The target is a bacterial inosine-5'-monophosphate dehydrogenase.

Target sequence: MHVSEIMTRDVHLVTPNDSIRDVARQMAENDIGFLPVEDHDRLVGMVTDRDIVVRGVADGLDPQAKVRDVMTTDVKYCFEDEEVDDVARNMGDIQVRRLPVVNRDKRLVGIVSLADAAREQPAAAGTGLKGVTMPGGEHNQSERH

Starting antibody Fv, numbered sequentially along each chain: VH: QVQLQESGPGLVKPSETLSLTCTVSGFPVNFYDWHWVRQAPGKGLEWLGVINSKRRTYYNTPFTSRLTISVDTSKNQFSLKLSSVTAADTAVYYCARLDEDDPTHWGQGTLVTVSS VL: EIVLTQSPDFQSVTPKEKVTITCRASQSVGSDLHWYQQKPDQSPKLLIKHASKLVSGIPSRFSGSGSGTDFTLTINSLEAEDAATYYCQQTLLTPPTFGQGTKLEIK

This is the structural model for those sequences.
Amino acid sequence: MHVSEIMTRDVHLVTPNDSIRDVARQMAENDIGFLPVEDHDRLVGMVTDRDIVVRGVADGLDPQAKVRDVMTTDVKYCFEDEEVDDVARNMGDIQVRRLPVVNRDKRLVGIVSLADAAREQPAAAGTGLKGVTMPGGEHNQSERH
Amino acid sequence: QVQLQESGPGLVKPSETLSLTCTVSGFPVNFYDWHWVRQAPGKGLEWLGVINSKRRTYYNTPFTSRLTISVDTSKNQFSLKLSSVTAADTAVYYCARLDEDDPTHWGQGTLVTVSS
Amino acid sequence: EIVLTQSPDFQSVTPKEKVTITCRASQSVGSDLHWYQQKPDQSPKLLIKHASKLVSGIPSRFSGSGSGTDFTLTINSLEAEDAATYYCQQTLLTPPTFGQGTKLEIK
Repeated sequence: MHVSEIMTRDVHLVTPNDSIRDVARQMAENDIGFLPVEDHDRLVGMVTDRDIVVRGVADGLDPQAKVRDVMTTDVKYCFEDEEVDDVARNMGDIQVRRLPVVNRDKRLVGIVSLADAAREQPAAAGTGLKGVTMPGGEHNQSERH
Repeated sequence: QVQLQESGPGLVKPSETLSLTCTVSGFPVNFYDWHWVRQAPGKGLEWLGVINSKRRTYYNTPFTSRLTISVDTSKNQFSLKLSSVTAADTAVYYCARLDEDDPTHWGQGTLVTVSS
Repeated sequence: EIVLTQSPDFQSVTPKEKVTITCRASQSVGSDLHWYQQKPDQSPKLLIKHASKLVSGIPSRFSGSGSGTDFTLTINSLEAEDAATYYCQQTLLTPPTFGQGTKLEIK
């Protein structure tokens, strides 16, 4: 079973050149705490409301400052054609509950959650969920183990 | 297994249009992003542009007014046109699949000389 | 755009010696940094992907390390066939960019 079969396809995203004010507005309007960042149709980062507060406002940045100035570029993701079992285990290893899904050109195509994996693959999701609630894990998002 | 092969004239006159074709084997051309890269004699690699599976194109800034990249799905090919060439456009031209995973695929390259 | 600066531009080395080539990015590229080998009249050949992942079929004497802005390619016991030009490439942001190259010659 591939991740593309269970992922959520309706994903809001922003660009590195968007202002942190406009991104914060989009977060408020859509009740979202995080957004993937795409550049030229490729996933390049993630930005959270915490990023805007801690890296933007706390550092005295103008609301017109760019997403690239606050975003996380060490983004964790999986490929849409990966097996759900493998992704669920990797999510536990890297301690994440949600993961951007890209195609092989690093274009965002969806988001997968550990909850989605649990509905389809209970044994693999149990391993992944256990890892998310425990300390430690490797942080290489595109690497396969 | 994806294979790439460049073809086109090896000699182009100044002010004319350089036109190259990359033939793709092993996978349909419309499912991936396809890149052109060039290398002037004795120089480094220079990325020219890309056409993605949504038919959007992105060109390196110096080439935005002269470069066109297109796809022909019926022939499983993608193409480069560079207008108003000068001697500075003399280079080996590569088509490529610049992959986020294994394997990365490059064509063998074709030398294009701009000379009167 | 992200500028990649390699060091050294050129190095002449004795076989069996260890060779280190560095690549510095003008801004963080995370782990989206790759290393290529190019021999005369050949297309570039991928050696290391994502900073440190050895490509299948590449000899284990090649290794890569680093993240963010500072990256290293290491050849741990140079062979005569390793004489080539080496390039780093970032693929985090468009345009993808290459370092200026490091030419490696055998004494």

All structures and binding effects here are model predictions, not experimental findings.

Under light-chain D32N, the interface with the target is predicted to become much stronger. This CDR-L1 position gives up a salt bridge to target K106 and only grazes target T73. The antibody shifts, heavy-chain D101 pairs with that lysine, and heavy-chain Y32 and S53 gain hydrogen bonds to target D105. The benefit may come from this rearrangement more than from the asparagine's own contact. The variant becomes the incumbent, the design on which further replacements are made.

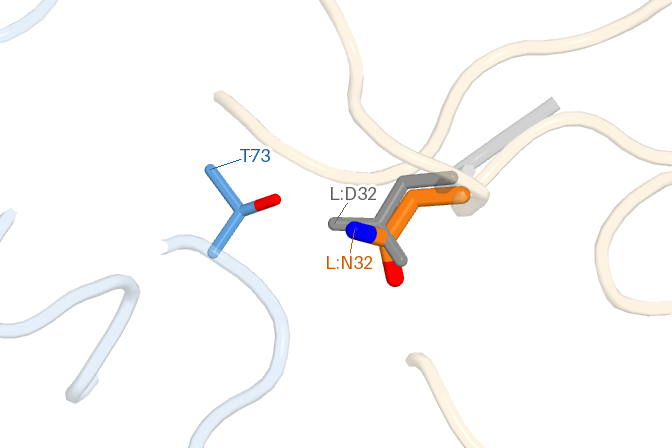
Light-chain D32N near target T73, with the old binder overlaid on the new pose, the old side chain gray, the new one orange and the target blue. In every panel, a dashed line is a polar contact in that particular model; the description keeps to bonds found in a majority of the models.

The variant with heavy-chain D33S and S53F is expected to bind far less strongly. In the incumbent, these positions form a salt bridge to target R107 and a hydrogen bond to target D105, respectively. Losing charge and adding bulk may both suit this polar loop poorly, but no reliable pose emerges, and neither replacement is kept.

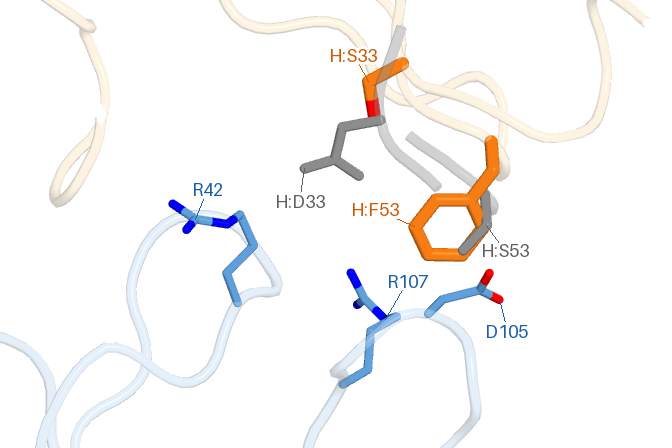
Heavy-chain D33S and S53F with target R42, D105 and R107.

Heavy-chain D33E with D99P, and the predicted consequence for complex formation: a large loss. The first lengthens the acid paired with target R107, while the second constrains the CDR-H3 backbone where it brushes target K106. The variant cannot be placed with confidence, and either change could be responsible. The incumbent stands.

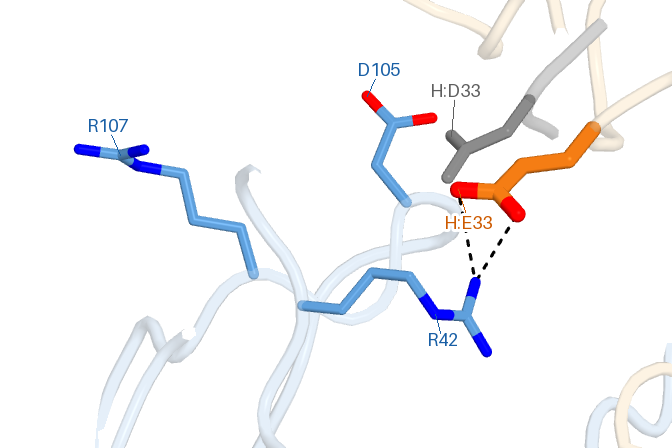
Heavy-chain D33E with target R42, D105 and R107.

Under heavy-chain D101S, the modelled interface becomes weaker. Serine rests against target E143 but cannot reproduce the aspartate's salt bridge to target K106, which plausibly accounts for the loss. The aspartate stays.

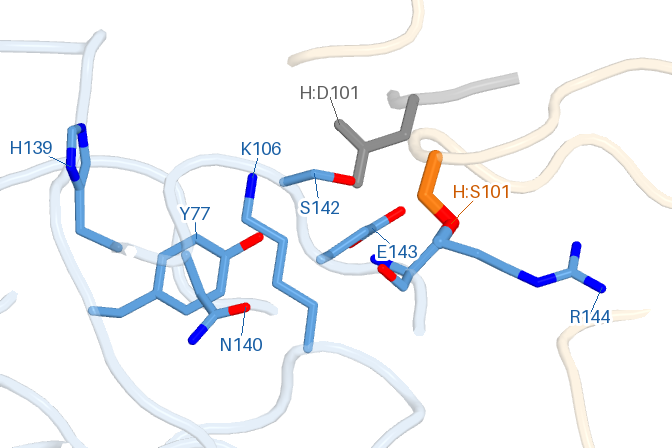
Heavy-chain D101S among target Y77, K106, S142 and E143.

The variant with light-chain Q27Y and N32H is predicted to bind more strongly. Where glutamine hydrogen-bonds to target R68, tyrosine lies against that helical residue and hydrogen-bonds to its neighbour D69. Histidine turns a glancing contact with target T73 into packing and a hydrogen bond to its backbone. Both rings seem to give CDR-L1 a fuller fit, though this round cannot divide the credit. Both enter the incumbent.

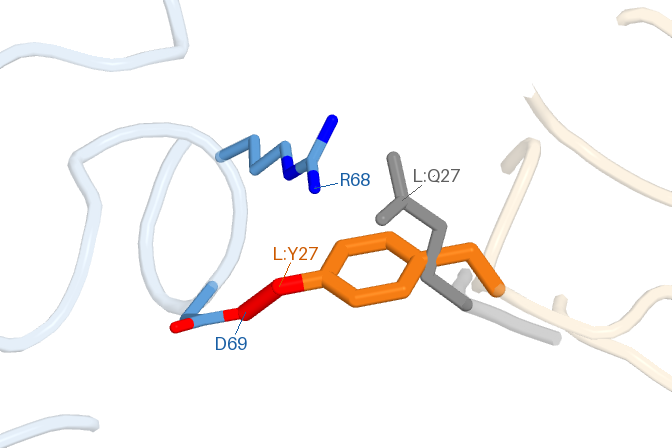
Light-chain Q27Y beside target R68 and D69.

Heavy-chain D99A and its computed consequence for complex formation: a gain. The aspartate by now forms a salt bridge to target K106, whereas alanine only skims target R104 and D105. Heavy-chain D33 also leaves target R107 for D105. These contacts do not readily explain the gain, although removing one acid from a run of four may ease repulsion within CDR-H3. Alanine is carried forward.

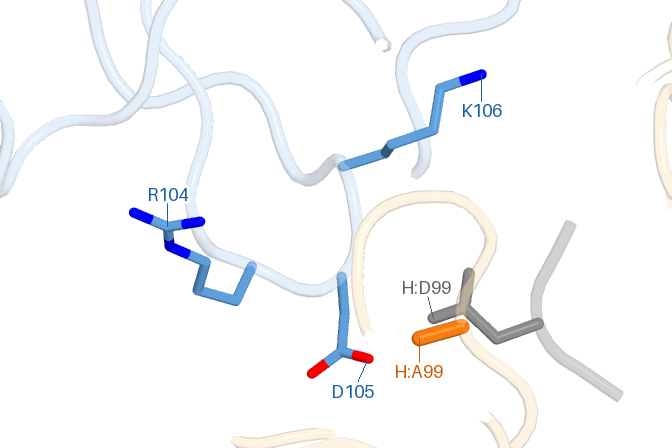
Heavy-chain D99A beside target R104, D105 and K106.

Under light-chain T94Y, the predicted interface becomes neither clearly stronger nor weaker. Both residues make a backbone hydrogen bond to target D39 and sit against target H40. The ring adds contact with target R42 to no evident benefit, so the incumbent keeps threonine in CDR-L3.

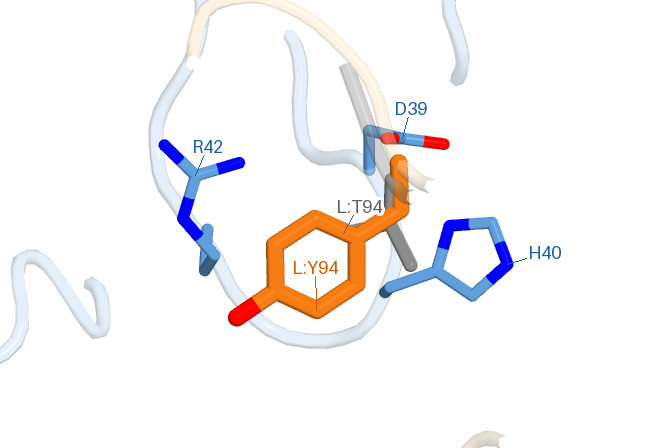
Light-chain T94Y with target D39, H40 and R42.

The variant with heavy-chain Y58L and light-chain H32N is expected to bind far less strongly. It removes a CDR-H2 tyrosine that packs against target H40 and D41 and hydrogen-bonds to the latter, along with the histidine at target T73. No dependable pose results. Since earlier incumbents accommodate the asparagine, leucine is the likelier cause, but it is not tested alone. Both are dropped.

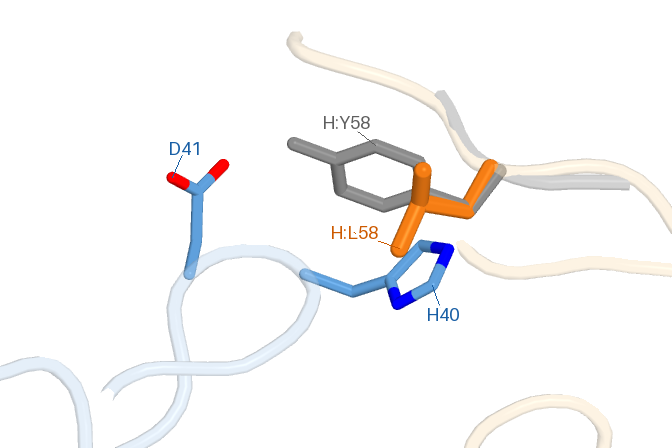
Heavy-chain Y58L near target H40 and D41, overlaid on the earlier design's pose.

Heavy-chain D102K and its predicted consequence for complex formation: a loss. The CDR-H3 aspartate lies against target R104 in a salt bridge, while lysine finds no lasting partner. A positive charge presumably fits poorly beside that arginine, and the incumbent is retained.

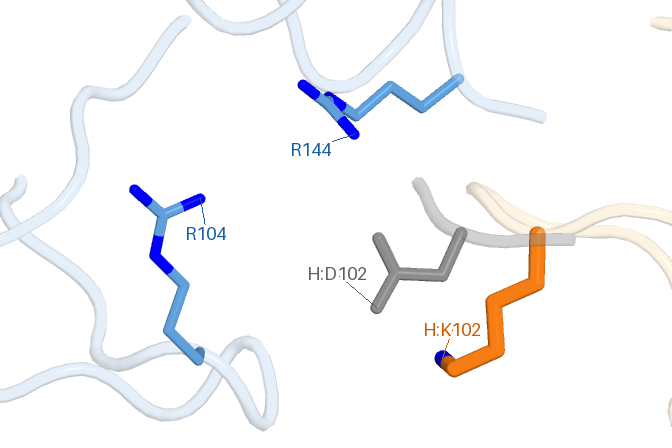
Heavy-chain D102K with target R104 and R144.

Under heavy-chain Y58H, the interface is modelled to become weaker. Histidine preserves the contact with target H40 and the hydrogen bond to target D41, but no longer packs against the latter. Light-chain S31 also loses a backbone hydrogen bond to target D74. The smaller ring appears to cover this loop less well, and tyrosine stays.

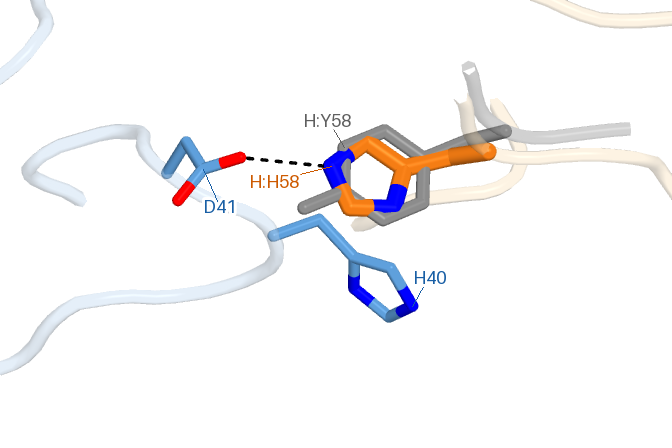
Heavy-chain Y58H beside target H40 and D41.

The heavy-chain D33F variant is predicted to bind far less strongly. The CDR-H1 aspartate makes a backbone hydrogen bond to target D105 despite their like charges. Phenylalanine instead presses against target D41, R42 and D105, and the antibody shifts. Heavy-chain S53 and K54 lose contacts with target R107, while heavy-chain R56 brings its positive charge near that arginine. The ring's bulk seems to disrupt its neighbours, and it is not kept.

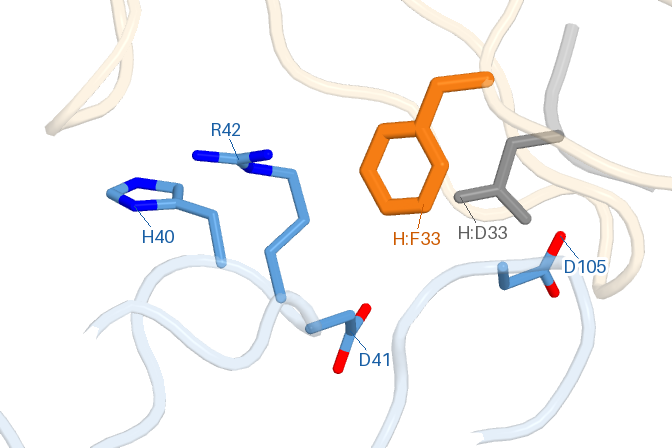
Heavy-chain D33F among target H40, D41, R42 and D105.

Heavy-chain Y58R and its computed consequence for complex formation: a large loss. Arginine could in principle pair with target D41, yet no trustworthy pose is found. The likely reading is that a flexible cation cannot stand in for tyrosine's ring and hydroxyl against target H40 and D41. The incumbent holds.

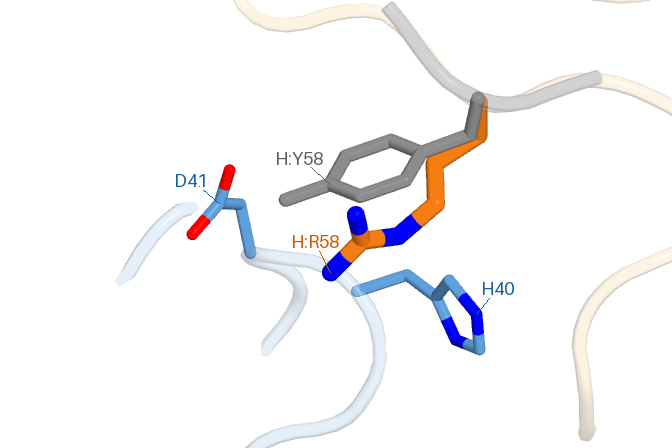
Heavy-chain Y58R near target H40 and D41, overlaid on the earlier design's pose.

Under heavy-chain D101Y and light-chain Y27Q, the predicted interface becomes much weaker. Heavy-chain D101 now hydrogen-bonds to target Y77 and packs against target Y77, F79 and S142, whereas its replacement engages target K106. The light-chain glutamine scarcely reaches target R68 and loses the hydrogen bonds to that residue's backbone and to target D69. The salt bridge from heavy-chain D102 to target R104 also disappears. This round alone cannot separate the replacements, and neither is adopted.

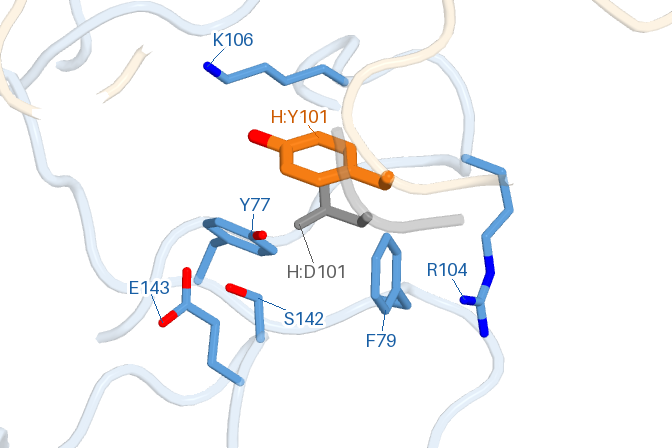
Heavy-chain D101Y in the paired variant, with target Y77, F79, R104 and K106.

The variant with heavy-chain R97H and light-chain G30H is expected to bind far less strongly. The light-chain histidine gains packing against target T73, but the heavy-chain histidine hardly reaches target D105, the arginine's salt-bridge partner. Heavy-chain D101 and D102 lose packing too. A loosened CDR-H3 is a plausible cause, though neither replacement is isolated. The incumbent is unchanged.

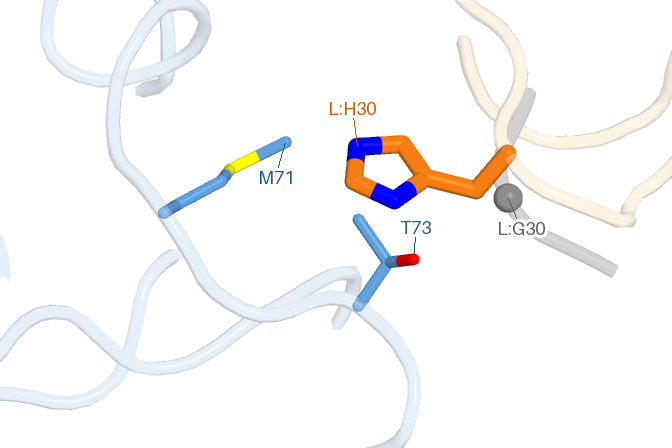
Light-chain G30H beside target M71 and T73.

Heavy-chain D101Y alone, and its predicted consequence for complex formation: little difference. Tyrosine loses the hydrogen bond to target Y77 but spreads across target Y77, F79, V102, R104 and K106, with a hydrogen bond between its backbone and that of target R104. The exchange appears roughly even, so aspartate stays. This points to light-chain Y27Q, alone or in combination, as the source of the earlier pair's loss.

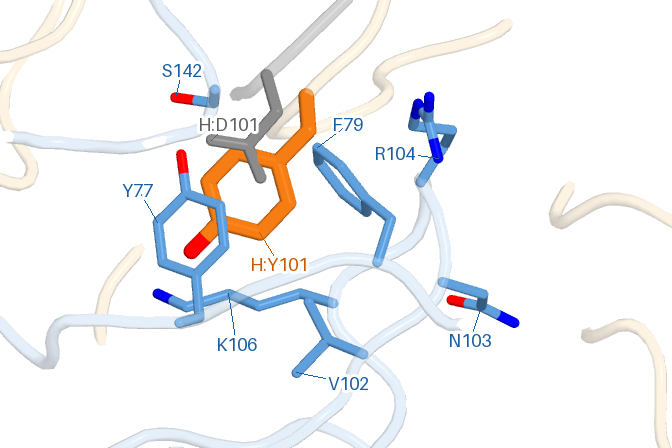
Heavy-chain D101Y among target Y77, F79, V102, R104 and K106.

The best design overall carries light-chain Q27Y and D32H and heavy-chain D99A relative to the start, and is predicted to bind far more strongly.

Final sequence: VH: QVQLQESGPGLVKPSETLSLTCTVSGFPVNFYDWHWVRQAPGKGLEWLGVINSKRRTYYNTPFTSRLTISVDTSKNQFSLKLSSVTAADTAVYYCARLAEDDPTHWGQGTLVTVSS VL: EIVLTQSPDFQSVTPKEKVTITCRASYSVGSHLHWYQQKPDQSPKLLIKHASKLVSGIPSRFSGSGSGTDFTLTINSLEAEDAATYYCQQTLLTPPTFGQGTKLEIK

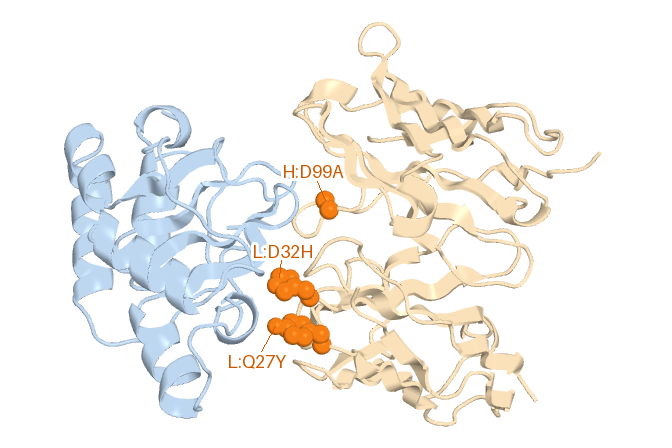
The final complex, with the target pale blue, the binder pale orange and the side chains that differ from the start shown as orange spheres.

The predictions favor a binder that meets the target's R104–R107 loop with well-placed charges: heavy-chain R97 at target D105, heavy-chain D102 at target R104, and heavy-chain E100 between target R42 and K106. More acid is not always better, since alanine is preferred at heavy-chain 99, and asparagine or histidine over aspartate at light-chain 32. Heavy-chain 101 accepts aspartate or tyrosine, while serine falls short.

Elsewhere they favor rings that both pack and hydrogen-bond: tyrosine at heavy-chain 58 against target H40 and D41, and light-chain Y27 together with H32 against target R68, D69 and T73. They argue against other residues tried at heavy-chain 58, a positive charge at heavy-chain 102, and bulk at heavy-chain 33, where aspartate remains the best-supported choice. A larger side chain at light-chain 94 offers no predicted advantage.